# Fitting a nanobody to bacterial 6-carboxy-5,6,7,8-tetrahydropterin synthase

How do you grip a surface where greasy isoleucines and prolines lie beside charged side chains and exposed backbone? Covering the hydrocarbon is favorable, but every polar group taken out of water needs a new partner. That is the problem our nanobody faces on bacterial 6-carboxy-5,6,7,8-tetrahydropterin synthase.

Here is the target: MLLLTKKTRFCCSHTLRKKEWNDQKNFEVFGQCSNLHGHNYILEVTVRGDINDESGMIINLNTVGKIVNEKIVNVIDHTNLNTDIPAFTDRVPTLENMVMVFWDWLEQALPPGTLAKLTLYETENNKIEYTKE

And here is the starting nanobody: QVQLQESGGGLVQAGGSLRLSCAASAALSSFEWVGWYRQAPGKERAAAAAAINGGGHFAADSVKGRFTISRDNAKNTVYLQMNSLKPEDTAVYYCAANVVDGGITRYWGQGTQVTVSS

The predicted pose of the binder on its target:
Amino acid sequence: MLLLTKKTRFCCSHTLRKKEWNDQKNFEVFGQCSNLHGHNYILEVTVRGDINDESGMIINLNTVGKIVNEKIVNVIDHTNLNTDIPAFTDRVPTLENMVMVFWDWLEQALPPGTLAKLTLYETENNKIEYTKE
Amino acid sequence: QVQLQESGGGLVQAGGSLRLSCAASAALSSFEWVGWYRQAPGKERAAAAAAINGGGHFAADSVKGRFTISRDNAKNTVYLQMNSLKPEDTAVYYCAANVVDGGITRYWGQGTQVTVSS
Repeated sequence: MLLLTKKTRFCCSHTLRKKEWNDQKNFEVFGQCSNLHGHNYILEVTVRGDINDESGMIINLNTVGKIVNEKIVNVIDHTNLNTDIPAFTDRVPTLENMVMVFWDWLEQALPPGTLAKLTLYETENNKIEYTKE
Repeated sequence: QVQLQESGGGLVQAGGSLRLSCAASAALSSFEWVGWYRQAPGKERAAAAAAINGGGHFAADSVKGRFTISRDNAKNTVYLQMNSLKPEDTAVYYCAANVVDGGITRYWGQGTQVTVSS
């Protein structure tokens, strides 16, 4: 099975906090991540599909790139997730929640059945991978 | 603005065949993909099949091997050939397409009813 991956970058800031908790409780649970901070993220979008016999392609990578830019990069780059992005109004913007939100946005935009995996790097040493079983 | 018009729906006996057509008001090369969604009574709309521009095809597991998507670029038309139809295939079938040109826009047809009697 062939997998095709498009890599992209963006930066944003966030605070890991629950609105229902006071400052002490948030700091106890999230530590220093309860303070405003940001990351330079790397997102890898992995797609799958049958190869077109005439073109030899699953999908044009430029098309995947355009979709990722429109649905993710242009929306969140240089923003604060907590204040600027409605999806994180009532959802703590953890790496886990970010990748699941991005999955939903991309699944609605990519051709049906083509999204195979998302990989989101918070630092070069820390990543999360998401597939929908 | 792009228009998608479905045709070819109707009543068919289980085991029978139908071919749906989706005529587009623009060249098929202008879409990133063209495909079909279906909505059974009381269910959410679900993807059935798609043809990716310059790419491969998609078919949902429930229809794989029975439904075949194809295109006629000269007529700006995408077809869904539905064989070995089952009562579970009863749904409104919608043509859908995405354009990525300065933004991502999805277009929908009005839908065509397919009813499979047992």

Every structure and binding outcome I describe is computed, not measured. Residues are numbered sequentially along each chain, without an antibody numbering scheme.

At the outset, the binder's first two recognition loops, CDR1 and CDR2, join its framework around target Pro111 and Pro112, while CDR3 lies against helical residues, including target Ile67. We compare each mutant with the parent sequence, meaning the best design up to that point.

## 1. p.Phe58Tyr and p.Val100Leu

We begin with p.Phe58Tyr in CDR2 and p.Val100Leu in CDR3, and the modelled interface improves. Tyrosine keeps phenylalanine's contacts with target Pro112 and Gly113, reaches Thr114 and Arg48, and hydrogen-bonds to that arginine. Leucine only grazes target Lys66 here, whereas valine rests against Lys66 and Ile67. The new hydroxyl looks the likelier benefit, but this mutant cannot separate the two. Both mutations go forward.

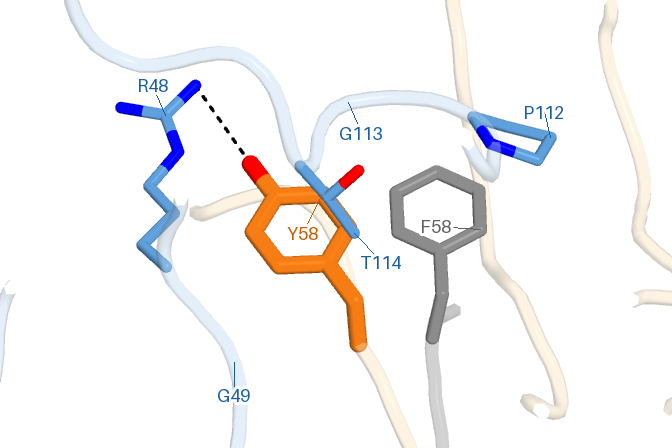
Binder p.Phe58Tyr, with the old side chain gray and the new one orange, beside target Arg48, Pro112, Gly113 and Thr114 in blue. Dashes in these pictures mark polar contacts in a single prediction; the text counts only contacts that most of the models share.

## 2. p.Ile104Val

With p.Ile104Val in CDR3, the modelled interface is essentially unchanged. Isoleucine just brushes target Lys71, while valine, one carbon smaller, settles against Glu70 and Lys71. That closer fit brings no clear advantage, so the parent sequence stays.

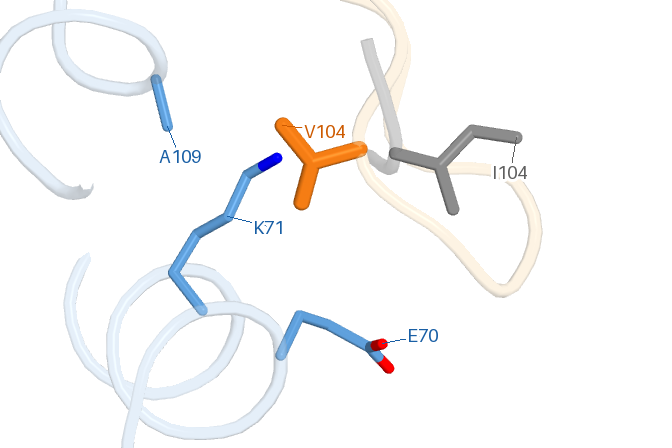
Binder p.Ile104Val beside target Glu70, Lys71 and Ala109.

## 3. p.His57Thr

Next comes p.His57Thr in CDR2, which improves the modelled interface. Histidine holds target Asp50 through a hydrogen bond between backbones. Threonine preserves it and adds another to the same residue, plausibly because a short hydroxyl side chain suits a neighboring carboxylate. Although binder Tyr58 slips off target Pro112, Thr57 joins the parent sequence.

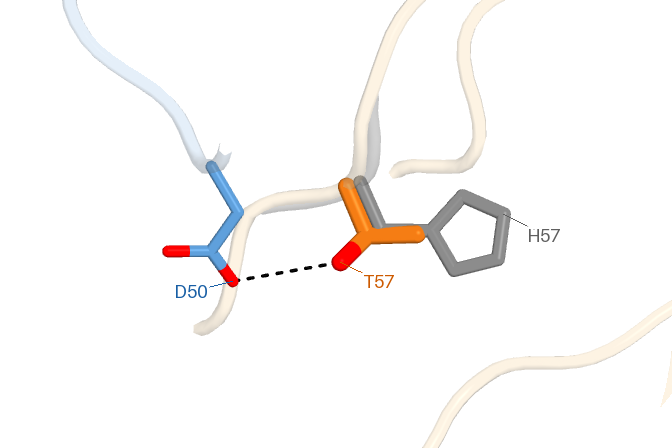
Binder p.His57Thr next to target Asp50.

## 4. p.Gly35Pro and p.Tyr58Phe

Combine p.Gly35Pro in CDR1 with p.Tyr58Phe in CDR2, and the modelled interface deteriorates sharply. Proline presses on target Pro112, which glycine scarcely reaches. Binder Trp33 gains target Ile67 but loses Pro112 and its hydrogen bond to the Ala109 backbone. Phenylalanine, meanwhile, gives up target Arg48, Gly49 and Thr114, while picking up Pro112. Crowding by proline, the missing hydroxyl, or both could be responsible. We keep neither mutation.

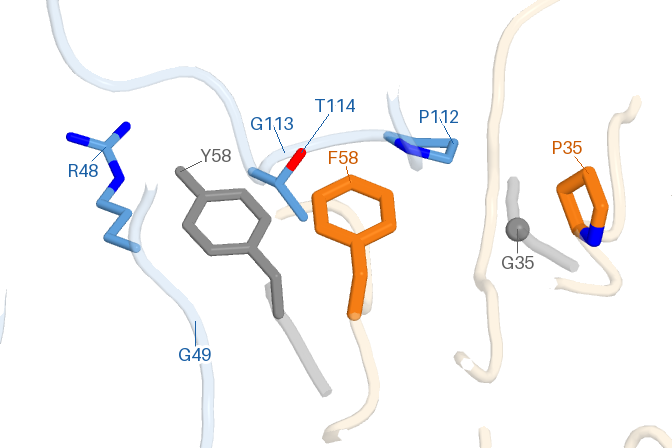
Binder p.Tyr58Phe and p.Gly35Pro with target Arg48, Gly49 and Pro112 through Thr114.

## 5. p.Tyr58Ser

The mutation p.Tyr58Ser leaves the modelled interface about level. Serine loses tyrosine's hold on target Arg48, but still touches Gly113 and Thr114 and hydrogen-bonds to the Pro112 backbone. Binder Asp61 now forms a salt bridge with target Arg48. These polar gains may offset the missing ring and some lost CDR3 packing. The parent sequence retains tyrosine.

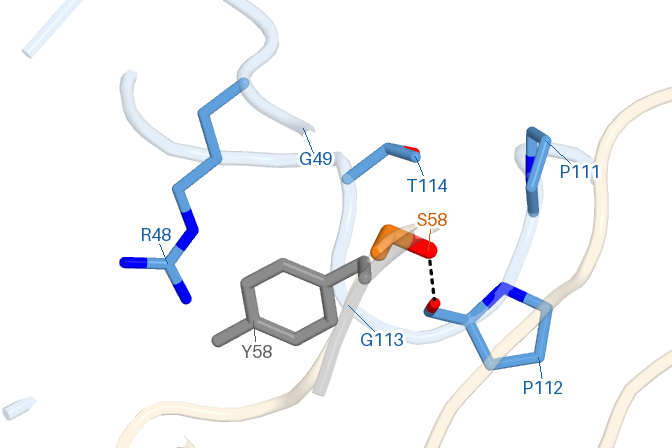
Binder p.Tyr58Ser among target Arg48, Gly49 and Pro111 through Thr114.

## 6. p.Trp33Ile and p.Thr57Lys

With p.Trp33Ile in CDR1 and p.Thr57Lys in CDR2, the modelled interface deteriorates greatly. In the parent sequence, tryptophan spreads across target Ala109 through Pro112 and hydrogen-bonds to the Ala109 backbone, while threonine engages target Asp50. The mutant cannot be placed reliably, so we have no new contacts to read. Losing the broad indole or the hydroxyl could each be costly. Both mutations are dropped.

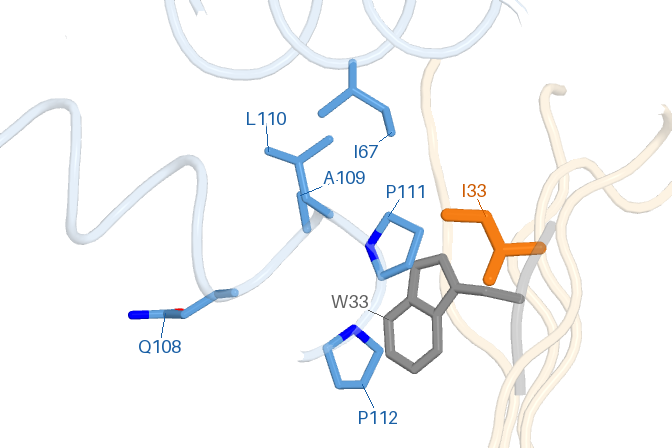
Binder p.Trp33Ile with target Ile67 and Gln108 through Pro112.

## 7. p.Glu32Leu and p.Gly102Gln

Now take p.Glu32Leu in CDR1 and p.Gly102Gln in CDR3: the modelled interface deteriorates severely. Glutamate touches and hydrogen-bonds to target Thr63; leucine, with no polar tip, lies against Ile67 instead. Glycine skims target Glu70, and glutamine finds no lasting partner. The cost might come from the lost hydrogen bond or from restricting a flexible loop. Neither mutation is retained.

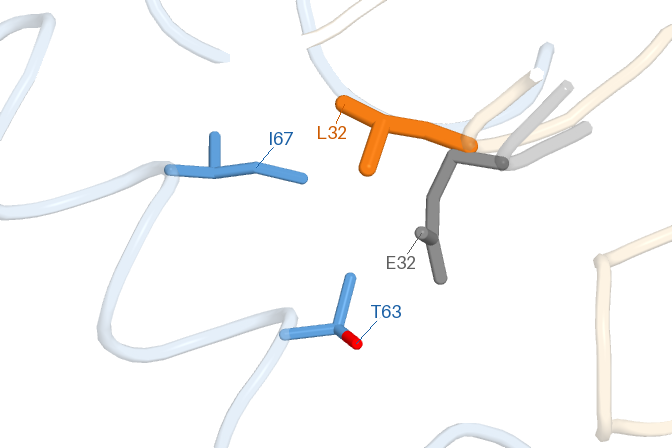
Binder p.Glu32Leu near target Thr63 and Ile67.

## 8. p.Ile104Val and p.Arg106Thr

When p.Ile104Val is paired with p.Arg106Thr in CDR3, the modelled interface improves. Isoleucine by now contacts target Ile67, Glu70, Lys71 and Ala109. Valine keeps all but Ala109, and its backbone hydrogen-bonds to Lys71. Threonine preserves arginine's bond to the target Gln108 backbone, while binder framework residue Trp108 takes over the packing against that glutamine.

Valine alone makes little difference in an earlier parent sequence, which suggests that the benefit comes from threonine or from the combination. Both go forward.

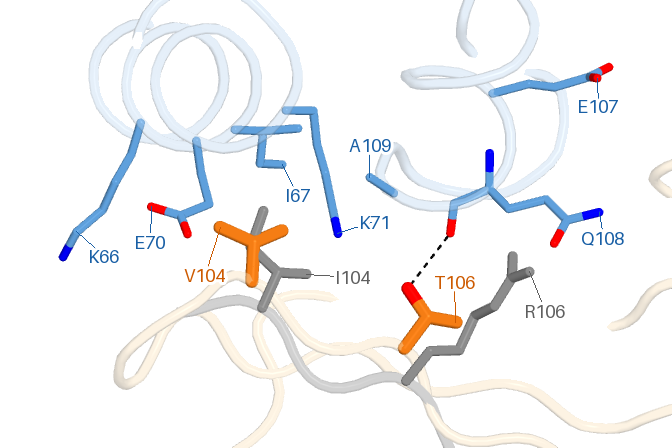
Binder p.Ile104Val and p.Arg106Thr with target Ile67, Glu70, Lys71, Gln108 and Ala109.

## 9. p.Gly54Ser

After p.Gly54Ser in CDR2, the modelled interface holds steady. Glycine's backbone hydrogen-bonds to target Ser55; serine instead touches target Asn60 and bonds to its backbone. Binder Glu32 also loses its hydrogen bond to target Thr63. This looks like an even trade, and glycine stays.

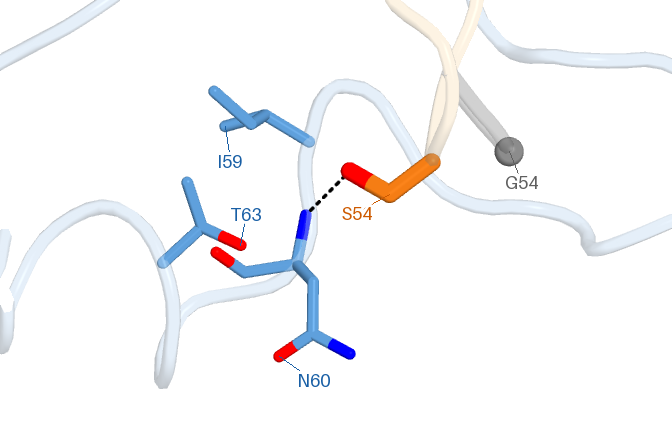
Binder p.Gly54Ser beside target Ile59, Asn60 and Thr63.

## 10. p.Phe31Leu

In CDR1, p.Phe31Leu makes no appreciable difference to the modelled interface. Neither side chain keeps in contact with the target, which probably explains the tolerance. A backbone hydrogen bond appears between binder Gly56 and target Met57 without evident benefit. We keep phenylalanine.

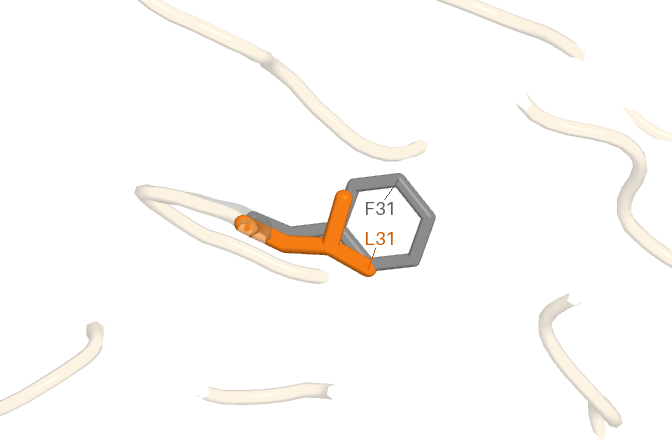
Binder p.Phe31Leu, with no target residue close enough to draw.

## 11. p.Val99Ser

With p.Val99Ser in CDR3, the modelled interface remains much as it is. Neither the greasy valine nor the polar serine engages the target consistently. The backbone of binder Val104 gains a hydrogen bond to target Glu70, apparently of little consequence, and the parent sequence stands.

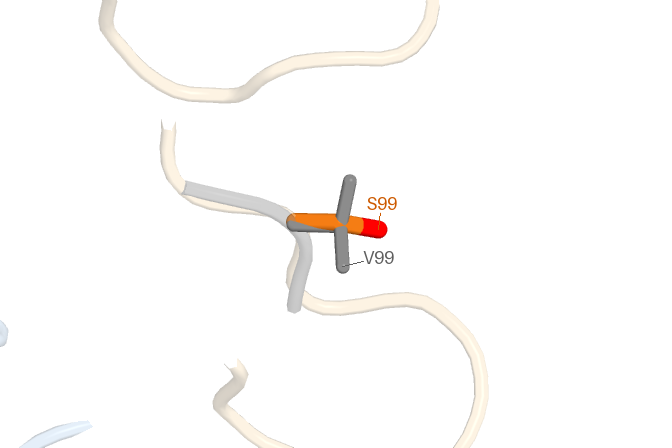
Binder p.Val99Ser, with no target residue within drawing range.

## 12. p.Ala50Tyr and p.Gly54Ala

Put p.Ala50Tyr and p.Gly54Ala into CDR2, and the modelled interface deteriorates steeply. Locally, little seems amiss: tyrosine keeps alanine's contacts with target Pro111 and Pro112 and bonds to the latter's backbone, while binder Ala54 preserves the backbone bond to target Ser55.

But look at the neighbors. Binder Trp33 gains target Ile67 while losing Pro112 and its Ala109 hydrogen bond, and binder Thr57 loses its backbone pairing with target Asp50. The bulky tyrosine may displace them, although Ala54 could contribute. Neither mutation goes forward.

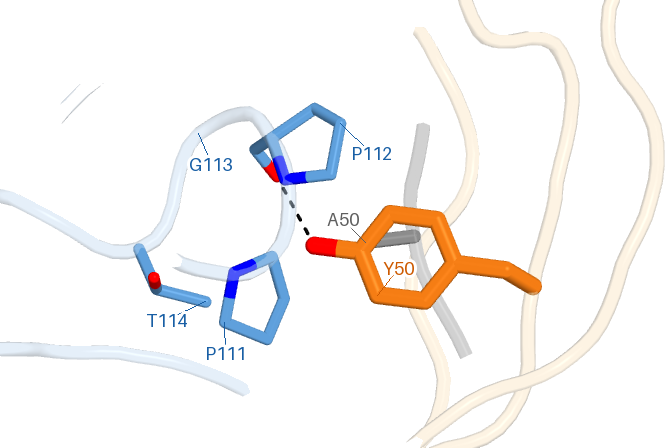
Binder p.Ala50Tyr against target Pro111 through Thr114.

## 13. p.Tyr58Leu

On its own, p.Tyr58Leu makes the modelled interface deteriorate greatly. Leucine still touches target Arg48 and Gly113, but loses Thr114 and the hydrogen bond to Arg48. Binder Thr57 also loses a bond to target Asp50. The salt bridge from binder Asp61 to target Arg48 appears again, so it cannot alone explain why serine is tolerated. I infer that hydrogen bonding matters more than greasy bulk here. Tyrosine stays.

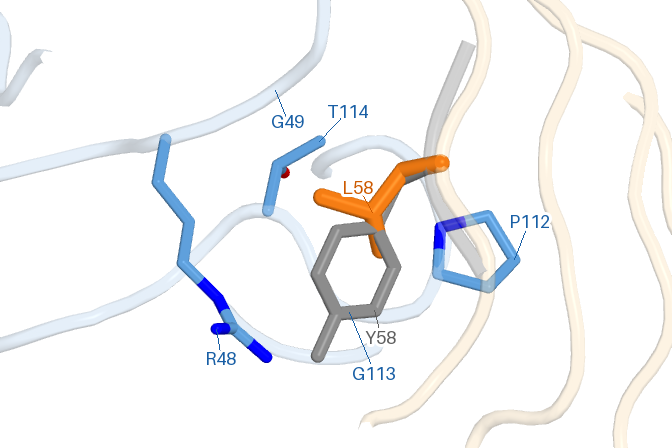
Binder p.Tyr58Leu with target Arg48, Gly49 and Pro112 through Thr114.

## 14. p.Gly56Met and p.Gly102Arg

This mutant carries p.Gly56Met in CDR2 and p.Gly102Arg in CDR3, and its modelled interface deteriorates sharply. Methionine lies against target Asn52, Ile58 and Ile59, but glycine's backbone pairing with Ile58 disappears, and binder Ala50, Ile52 and Gly54 all lose contacts. Binder position 102 has no stable partner before or after.

New links from binder Lys64 to target Asp50 and from binder Gly103 to target Lys71 do not compensate. A distorted CDR2 is plausible, though the arginine may share the blame. Both glycines remain.

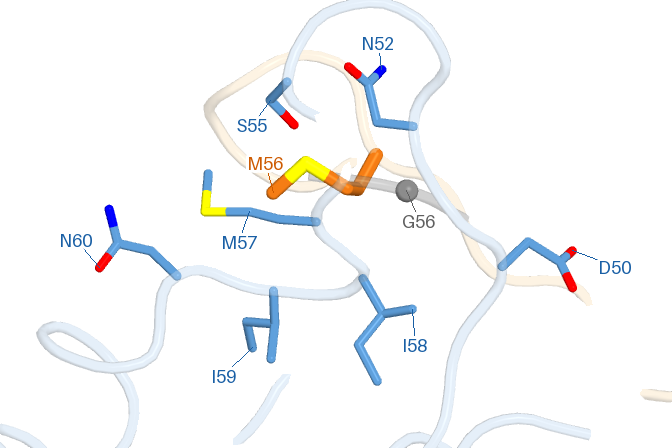
Binder p.Gly56Met among target Asn52, Ser55, Ile58 and Ile59.

## 15. p.Val34Thr

Introducing p.Val34Thr in CDR1 leaves the modelled interface about the same. Threonine resembles valine in shape, and neither makes a persistent target contact, so there is probably little to disturb. The parent sequence is unchanged.

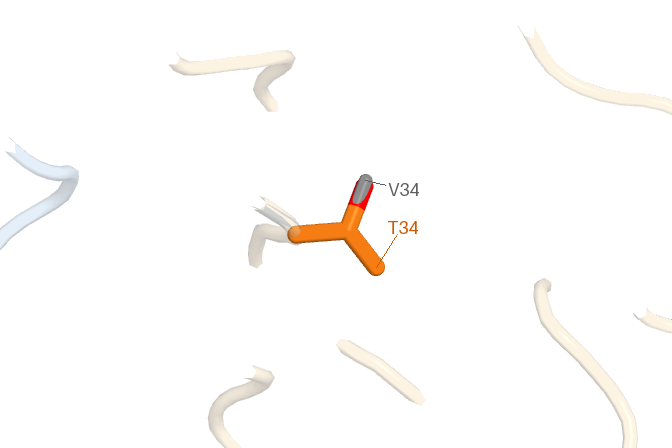
Binder p.Val34Thr, with no target residue near enough to show.

## The resulting design and what this target wants

The best design is mutant 8, carrying p.His57Thr, p.Phe58Tyr, p.Val100Leu, p.Ile104Val and p.Arg106Thr: QVQLQESGGGLVQAGGSLRLSCAASAALSSFEWVGWYRQAPGKERAAAAAAINGGGTYAADSVKGRFTISRDNAKNTVYLQMNSLKPEDTAVYYCAANVLDGGVTTYWGQGTQVTVSS

Its modelled interface improves greatly on the starting one, although the predicted arrangement is only moderately certain.

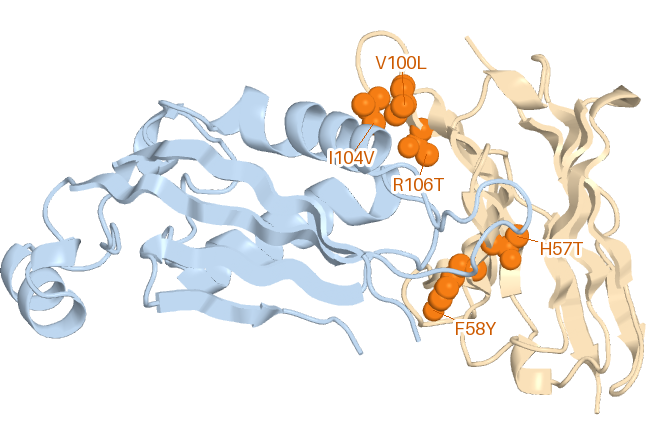
The whole final complex, with the target pale blue, the binder pale orange and side chains that differ from the start as orange spheres.

So what do the predictions favor? At the center, they favor binder Trp33 spread over the target's Pro111 and Pro112 loop, with small residues at binder positions 35 and 50. In CDR2, they favor Thr57 facing target Asp50, and a hydroxyl-bearing tyrosine or serine at binder position 58. The best model also pairs the backbone of binder Gly56 with target Ile58.

Along the helices, binder Glu32 meets target Thr63, and the aliphatic Leu100 and Val104 of CDR3 cover target Ile67. The compact pair of binder Val104 and Thr106 is preferred to isoleucine and arginine.

The clearest thing to avoid is leucine at binder position 58. More tentatively, because these mutations come in pairs, the predictions discourage shrinking binder Trp33, making position 32 greasy, or enlarging positions 35, 50, 56 and 102. They favor a binder that covers the prolines without crowding and offers hydrogen bonds to the polar groups around them.